User: The target is a glutaredoxin-like protein from Bilateria: MSVLLHLSPRLRAIISSPRRVLGIAHASSSTALPVLTLYTKDPCSLCDQAKARLQPFQGQFHLQEVDITAPENAHWFELYRYEIPVFHFQDQFLCQNRIDTDLLKRALAQYAAQPNECQS

The starting design is a 90-residue minibinder: MKKITITFEGPKELEKDAERAAKLSLSRVKMQAKRPSEEKAEVNIIVEVGGKEIRESFVVNAGKVFDENVLNVATSISLRFGFDKKIEIQ

Folding the sequences together gives this model.
């Protein structure tokens, strides 16, 4: 947590900063599926329930799972150990404790609307 | 004491949601602040819409991950209602 106590630019950097190079990659991947990240552990019945609720959205995103108990994920463990399941969409916080399907729908709609308009 | 200000801004069409956004923000920040802590923070929630302003101010426990939790709340509220967000820490 040490870097996050300052919240300024470092907090934004943890959320994955955009770069000029990403603009080029974004153009080449305008049809790419967005990434939905699930912060989880084994076992986690609430995480399993949340994944089941994602069935109607199958094919609209790539699901990545992050095991917060893994040694390399100490930061996520400190931040999310009492809050899992936690979801990020395109590296930004979406929701916690459960999947909020209304928010997921909004995030998916924003993503679908952006590729053509963001390039202008 | 640390002071965190969340400002939500939006066009006049969002005026009907301003009070709900402020109250939901307050409720969610307080949920994140339930954990014991020796440190405290003053939180200011401001919603500016249609030339009007709603302001909520309160003091909460500010644990180790508090700043990130406040950012997460702000991001969620911004997405849910369509407000732009700004966070200032003093």

How does it sit on the target?

Expert: Mostly through its second helix. There, binder Glu68 lies against target Leu4 and Leu79 and hydrogen-bonds to His75, while binder Asn72 and Ser76 rest on target Phe93. The binder's own Leu79 meets target Leu103, Arg106 and Ala107. Binder Arg80 forms a salt bridge with target Asp100, touches Leu103 and makes a backbone hydrogen bond to Arg106.

In the binder's loops, Arg35 reaches target Tyr82 and Glu83, Lys64 pairs with target Glu78, and Val65 contacts target Glu78 and Leu79. All structures here, and every gain or loss in binding, are computed rather than measured.

User: What do the binder substitutions E38T and T75Q do?

Expert: Binder Glu38 has no stable target contact, and Thr75 only grazes target Phe93. Computed binding goes up, so this becomes the working design. The pose shifts, and Gln75 lies against target Gln92 and Phe93, hydrogen-bonding to Gln92. Its longer reach probably helps, though the substitutions are not tested separately.

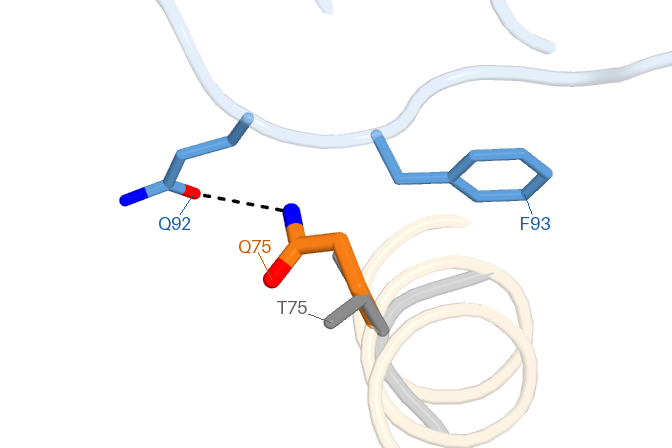
T75Q beside target Gln92 and Phe93, with the old side chain gray, the new one orange and target residues blue. Only one of the repeated predictions is pictured each time, with dashes for its possible hydrogen bonds; some don't hold up in repeat predictions, and the text doesn't count them.

User: What about adding E68D and L79F?

Expert: Binder Glu68 touches target Leu79, and binder Leu79 sits against target Leu103, Arg106 and Ala107. The modelled interface deteriorates, and neither substitution is kept. Phe79 adds target Leu94 and a backbone hydrogen bond to Arg106, but binder Gln75 stops packing against target Gln92. The ring may be too bulky to leave the helix well seated.

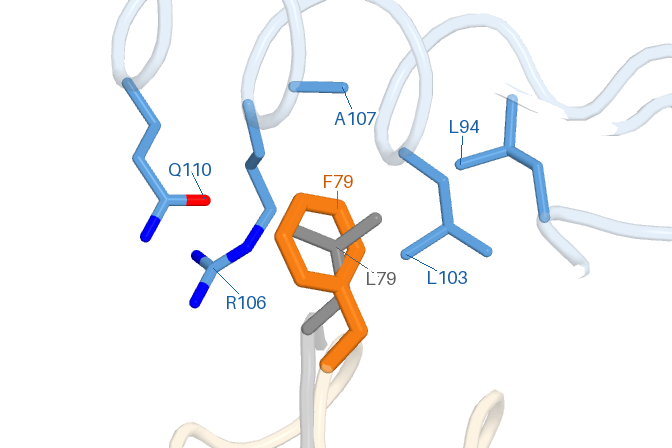
L79F among target Leu94, Leu103, Arg106 and Ala107.

User: And K40R with S76M?

Expert: Binder Lys40 makes no lasting contact, while Ser76 rests on target Phe93. The pair is predicted to be beneficial and joins the working design. The binder repositions, with Met76 on Phe93 and Arg40 still unengaged. A longer nonpolar side chain plausibly covers the aromatic ring better than serine.

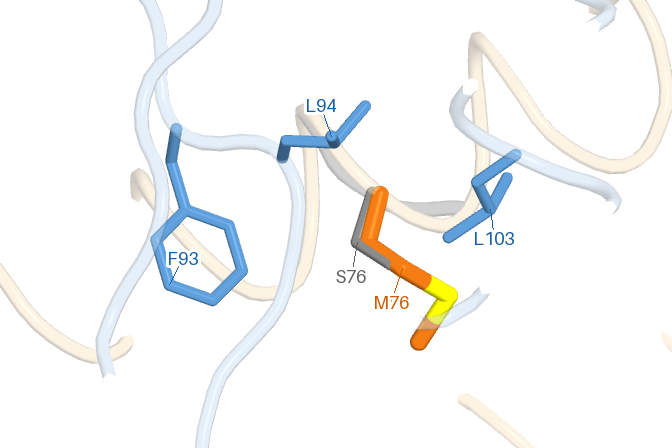
S76M near target Phe93, Leu94 and Leu103, with the old binder overlaid on the new pose.

User: How do K64Q and Q75N fare?

Expert: Binder Lys64 has a salt bridge to target Glu78, and Gln75 engages target Gln92 and Phe93. This is a poorer predicted binder, so it is dropped. Both new residues merely brush those partners, although the shifted pose lets binder Arg35 hydrogen-bond to the target backbone. Asparagine may be too short, and the lost charge could also matter.

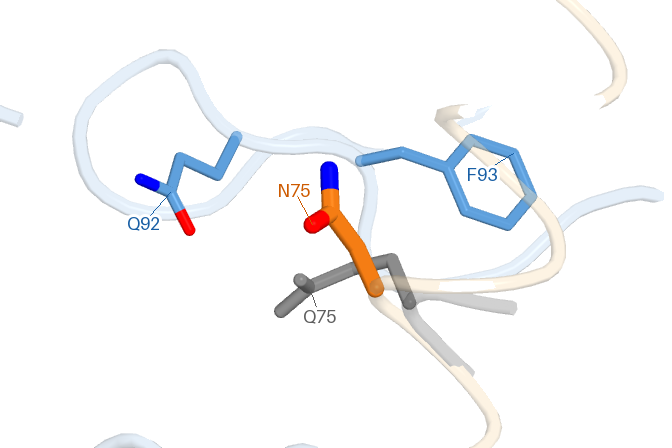
Q75N beside target Gln92 and Phe93.

User: What happens with E68A and L79K?

Expert: Binder Glu68 hydrogen-bonds to target His75 and touches target Leu79; binder Leu79 occupies the patch around target Leu103. Computed binding goes down sharply. No reliable pose emerges, so the new contacts are unknown. A charge on that largely nonpolar patch, beside target Arg106, is probably costly, and alanine cannot keep the hydrogen bond.

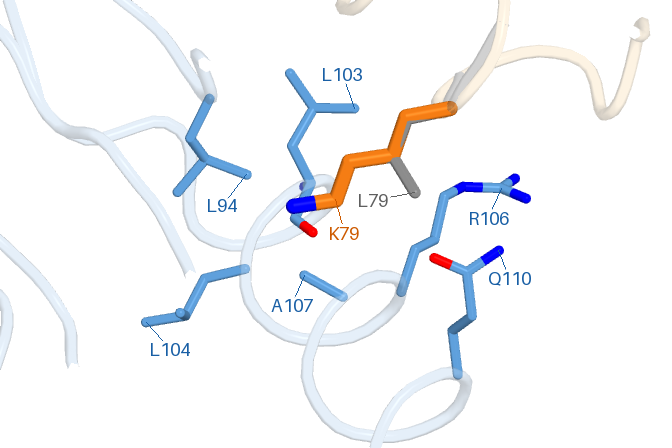
L79K overlaid on the earlier pose, near target Leu103, Arg106 and Ala107.

User: And N72F with L79R?

Expert: Binder Asn72 hydrogen-bonds to target Tyr80 and rests on Phe93, while binder Leu79 meets target Leu103, Arg106 and Ala107. The pair is predicted to be strongly deleterious, and the binder cannot be placed with confidence. Arginine may be repelled by Arg106, and phenylalanine has no polar group to offer Tyr80.

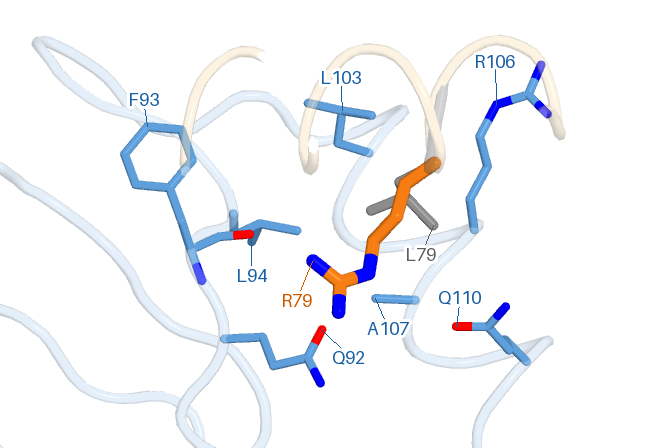
L79R overlaid on the earlier pose, near target Phe93, Leu103 and Arg106.

User: What comes of E68D and M76L?

Expert: Binder Glu68 contacts target His75 and Leu79, and Met76 covers target Phe93. Computed binding is about the same, so the working design stands. In a shifted pose, Asp68 keeps target Leu79 but loses the His75 hydrogen bond, and Leu76 stays on Phe93. Another nonpolar side chain apparently serves there.

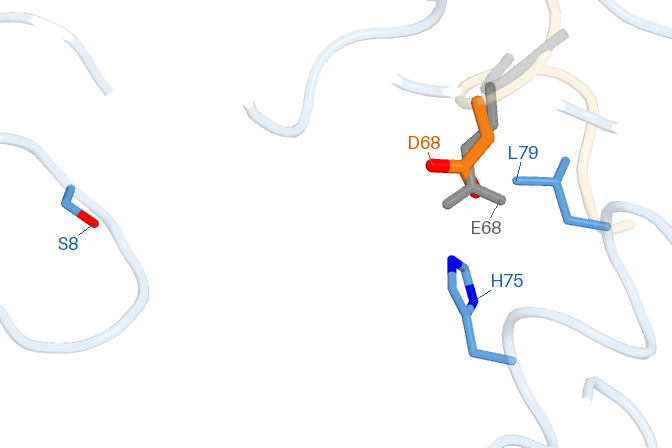
E68D with target Ser8, His75 and Leu79.

User: How about K64E and I89L?

Expert: Binder Lys64 pairs with target Glu78; Ile89 has no regular partner. The modelled interface deteriorates badly. Neither new residue holds a target contact, the binder moves, and its Arg35 leaves target Tyr82. Repulsion between Glu64 and target Glu78 is a likely cause.

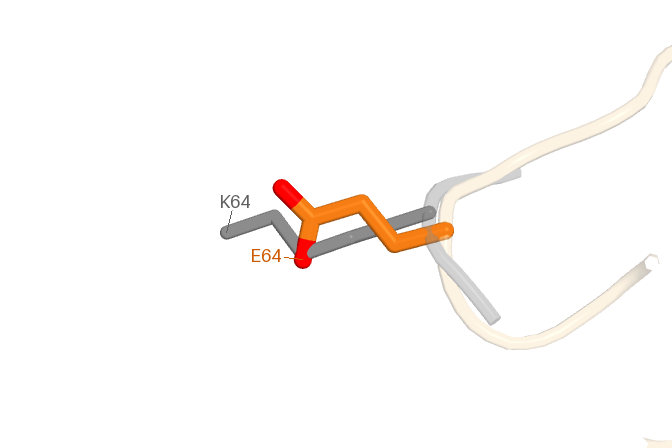
K64E, with the old binder overlaid on the new pose and no target residue near enough to draw.

User: What does the trial of R35Y and V65Y show?

Expert: Binder Arg35 touches target Tyr82 and forms a salt bridge with Glu83, while Val65 lies against target Glu78 and Leu79. Computed binding goes down. Tyr35 is disengaged, and Tyr65 adds target His75, but the pose changes and binder Lys64 no longer packs against Glu78. Either the lost charge pair or the added bulk could be responsible.

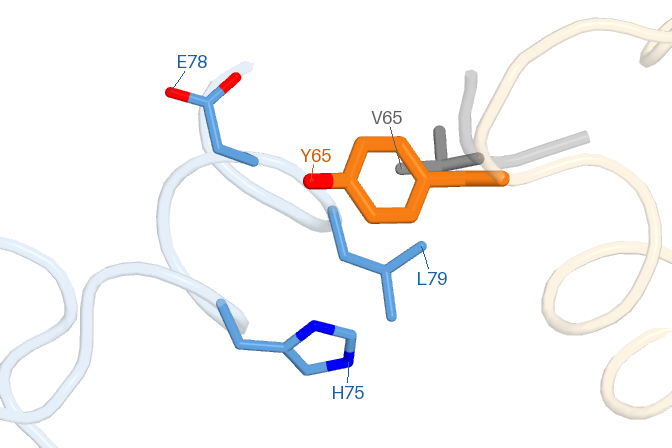
V65Y with target His75, Glu78 and Leu79.

User: And V65L with E68L?

Expert: Binder Val65 and Glu68 both touch target Leu79, with Val65 also on Glu78 and Glu68 bonded to His75. The result is a far poorer predicted binder. The leucines retain the packing in a shifted pose, but the hydrogen bond disappears. Aspartate loses that bond with little apparent cost, so reduced polarity at 68 or crowding at 65 may matter more.

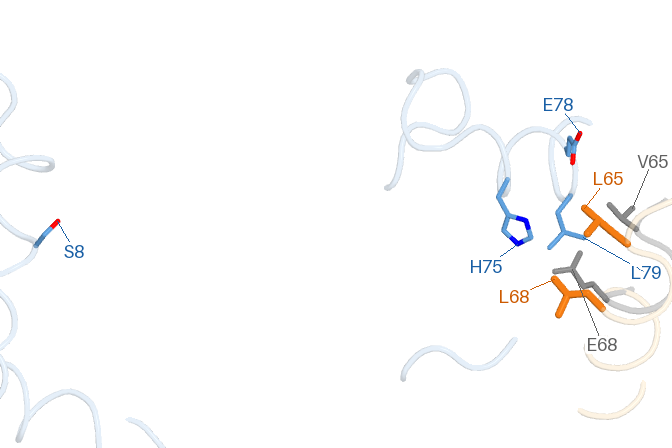
V65L and E68L with target Ser8, His75, Glu78 and Leu79.

User: What about K64F and E68D?

Expert: Binder Lys64 pairs with target Glu78, and Glu68 contacts target His75 and Leu79. The combination is predicted to be deleterious. As the binder moves, Phe64 trades Glu78 for target Ser8, while Asp68 adds a hydrogen bond to Ser8 and a salt bridge to target Arg10. Since E68D is tolerated alongside M76L, phenylalanine is the likelier cause.

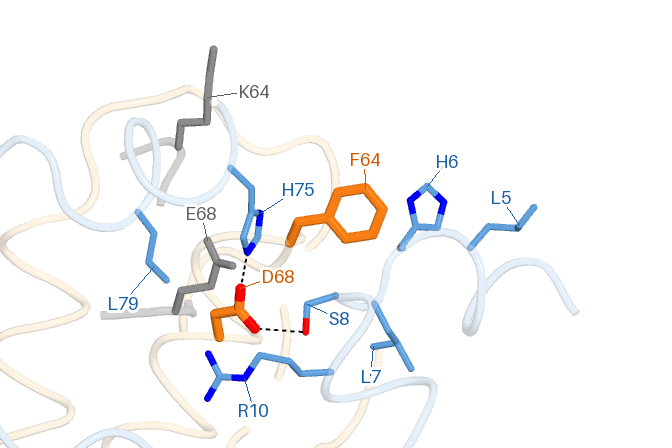
K64F and E68D with target Ser8, Arg10, His75 and Leu79.

User: And if E68D comes with I89V?

Expert: Binder Glu68 again starts on target His75 and Leu79, and Ile89 has no stable contact. The pair is predicted to be neutral and is not kept. In an altered pose, Asp68 exchanges His75 for target Ser8 and Arg10, Val89 meets target Leu7, and binder Asp67 and Leu71 reach target Leu11. Extra contacts need not raise predicted binding.

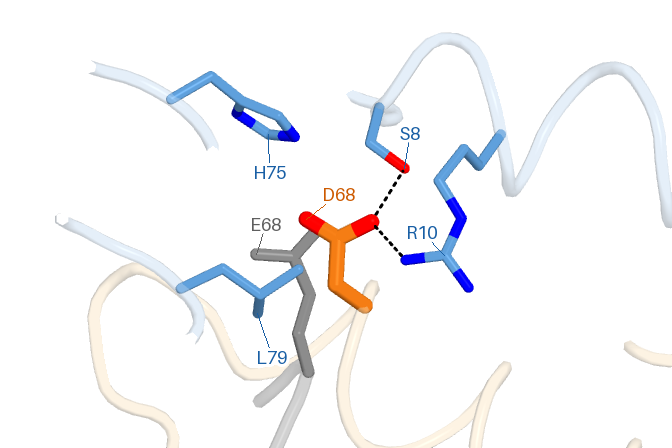
E68D with target Ser8, Arg10, His75 and Leu79.

User: What do K2S and N69K do?

Expert: Binder Lys2 has no lasting target contact, and Asn69 just brushes target Leu79. The modelled interface improves, and both substitutions enter the working design. Ser2 remains unengaged, while Lys69 settles against target Leu79. Lysine's long hydrocarbon stem may supply useful packing, though its effect is not isolated.

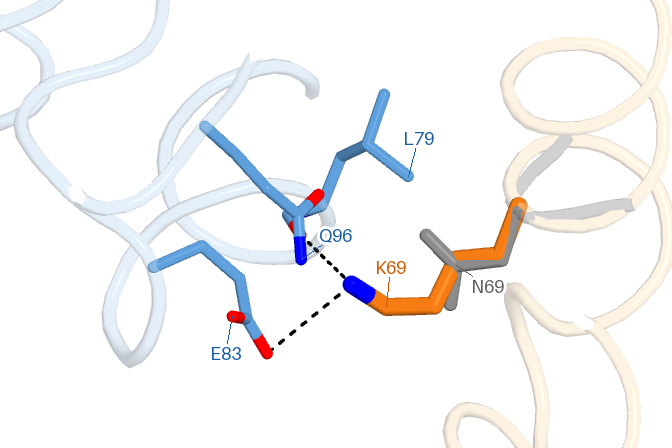
N69K with target Leu79, Glu83 and Gln96.

User: How do N61D and D84L fare?

Expert: Binder Asn61 and Asp84 lie on strands, neither in regular contact with the target. Computed binding goes down steeply, leaving no trustworthy pose. The contacts do not explain this; a disturbance of the binder's own fold is one possibility.

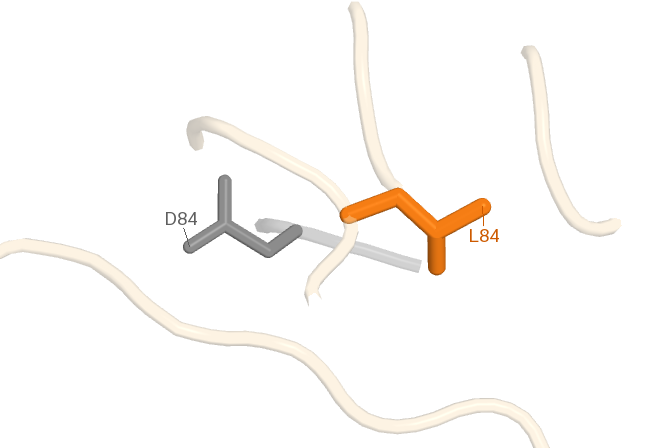
D84L overlaid on the earlier pose, with no target residue near enough to draw.

User: What about N72R and L79R?

Expert: Binder Asn72 contacts target Tyr80 and Phe93, and binder Leu79 meets target Leu103, Arg106 and Ala107. This is a much poorer predicted binder, with no dependable placement. As before, positive charge at 79 probably suits that patch badly, although Arg72 may contribute.

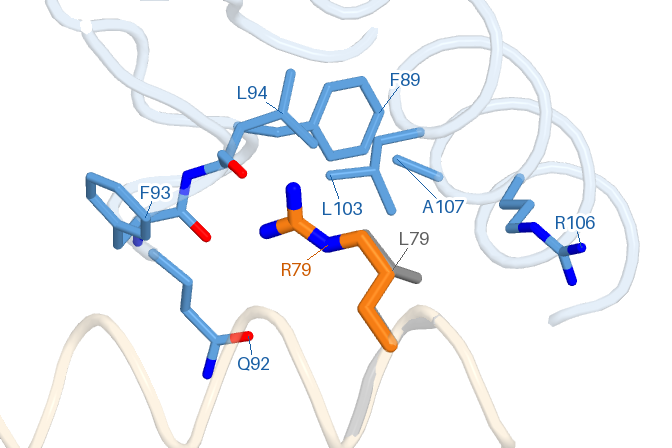
L79R overlaid on the earlier pose, near target Leu94, Leu103 and Arg106.

User: And N72M with R80Q?

Expert: Binder Asn72 hydrogen-bonds to target Tyr80, and binder Arg80 engages target Asp100, Leu103 and Arg106. The modelled interface deteriorates severely. In the shifted pose, Met72 lies on Tyr80 and Phe93 without the hydrogen bond, and Gln80 retains only Leu103. Packing alone seems unable to replace the polar links lost at the two sites.

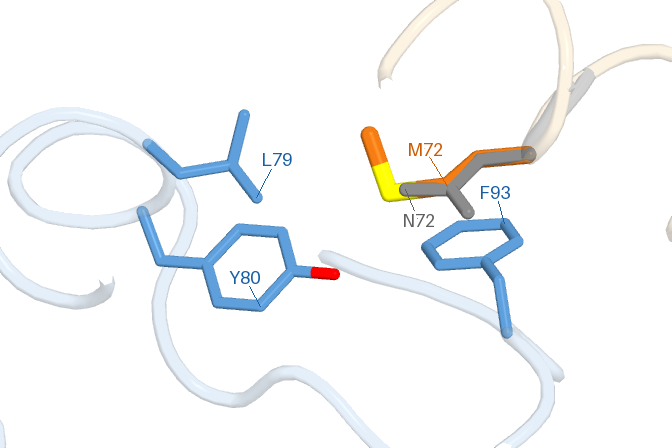
N72M near target Leu79, Tyr80 and Phe93, with the old binder overlaid on the new pose.

User: What happens with K69V and L79W?

Expert: Binder Lys69 rests on target Leu79, while binder Leu79 fits against target Leu103, Arg106 and Ala107. These substitutions are predicted to be highly deleterious, and the pose becomes uncertain. Tryptophan may overfill the site, as phenylalanine possibly does, and valine lacks lysine's reach.

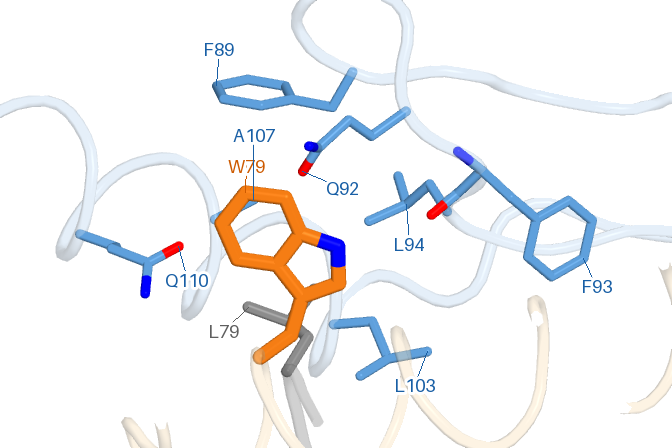
L79W overlaid on the earlier pose, near target Leu94, Leu103 and Ala107.

User: How about K64G and R80K?

Expert: Binder Lys64 now touches target Glu78 without a salt bridge, and Arg80 engages target Asp100, Leu103 and Arg106. Computed binding holds roughly level, and the working design stays. The pose shifts and Gly64 loses contact, while Lys80 keeps Leu103 and the backbone hydrogen bond to Arg106. The Asp100 salt bridge is gone, suggesting it is dispensable.

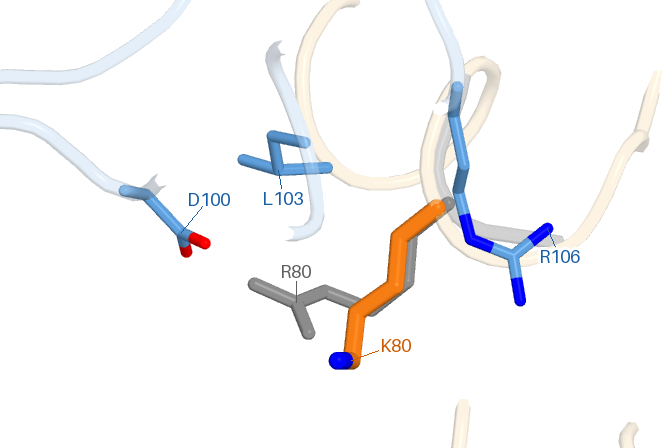
R80K with target Asp100, Leu103 and Arg106.

User: And Q32L with R35A?

Expert: In the working design, binder Gln32 only skims target Gln96, as Arg35 does target Tyr82. The pair is predicted to be neutral and is not carried forward. The binder shifts, and neither new residue holds a contact. There is probably little to lose at these edge positions.

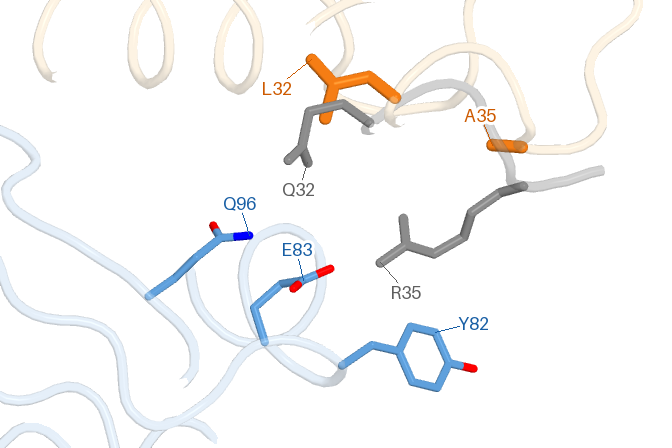
Q32L and R35A with target Tyr82, Glu83 and Gln96.

User: Which design comes out best overall?

Expert: The one carrying K2S, E38T, K40R, N69K, T75Q and S76M: MSKITITFEGPKELEKDAERAAKLSLSRVKMQAKRPSTERAEVNIIVEVGGKEIRESFVVNAGKVFDEKVLNVAQMISLRFGFDKKIEIQ

It is a far better predicted binder than the starting design, and its interface is modelled with confidence.

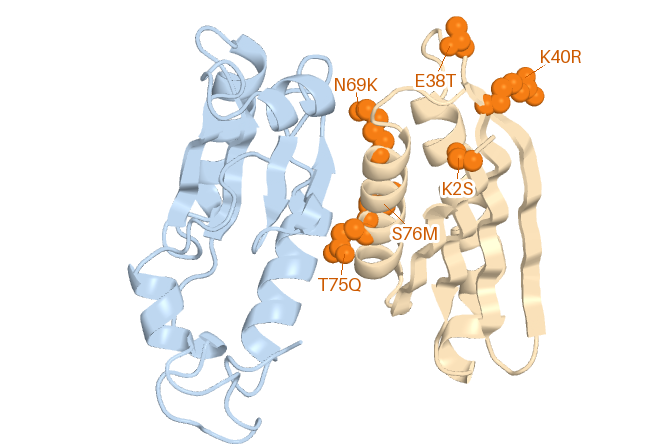
The final complex, with the target pale blue, the binder pale orange and side chains that differ from the start as orange spheres.

User: What does this target want from a binder?

Expert: The predictions favor a second helix that combines nonpolar packing with well-placed polar groups, though paired substitutions make each preference an inference. For packing, they favor leucine at binder position 79 against target Leu103, Arg106 and Ala107, methionine or leucine at 76 on target Phe93, and valine at 65 and lysine at 69 against target Leu79.

For polar contacts, they favor binder Gln75 reaching target Gln92, binder Asn72 bonded to target Tyr80, an acidic residue at 68, and arginine or lysine at 80. Lysine suits binder position 64 beside target Glu78, although glycine is tolerated in the final design.

They disfavor positive charges or aromatic rings at binder position 79, glutamate or phenylalanine at 64, larger residues at 65 or 72, nonpolar ones at 68 and a shorter one at 75. Positions outside the interface also need care, since N61D with D84L sharply lowers computed binding.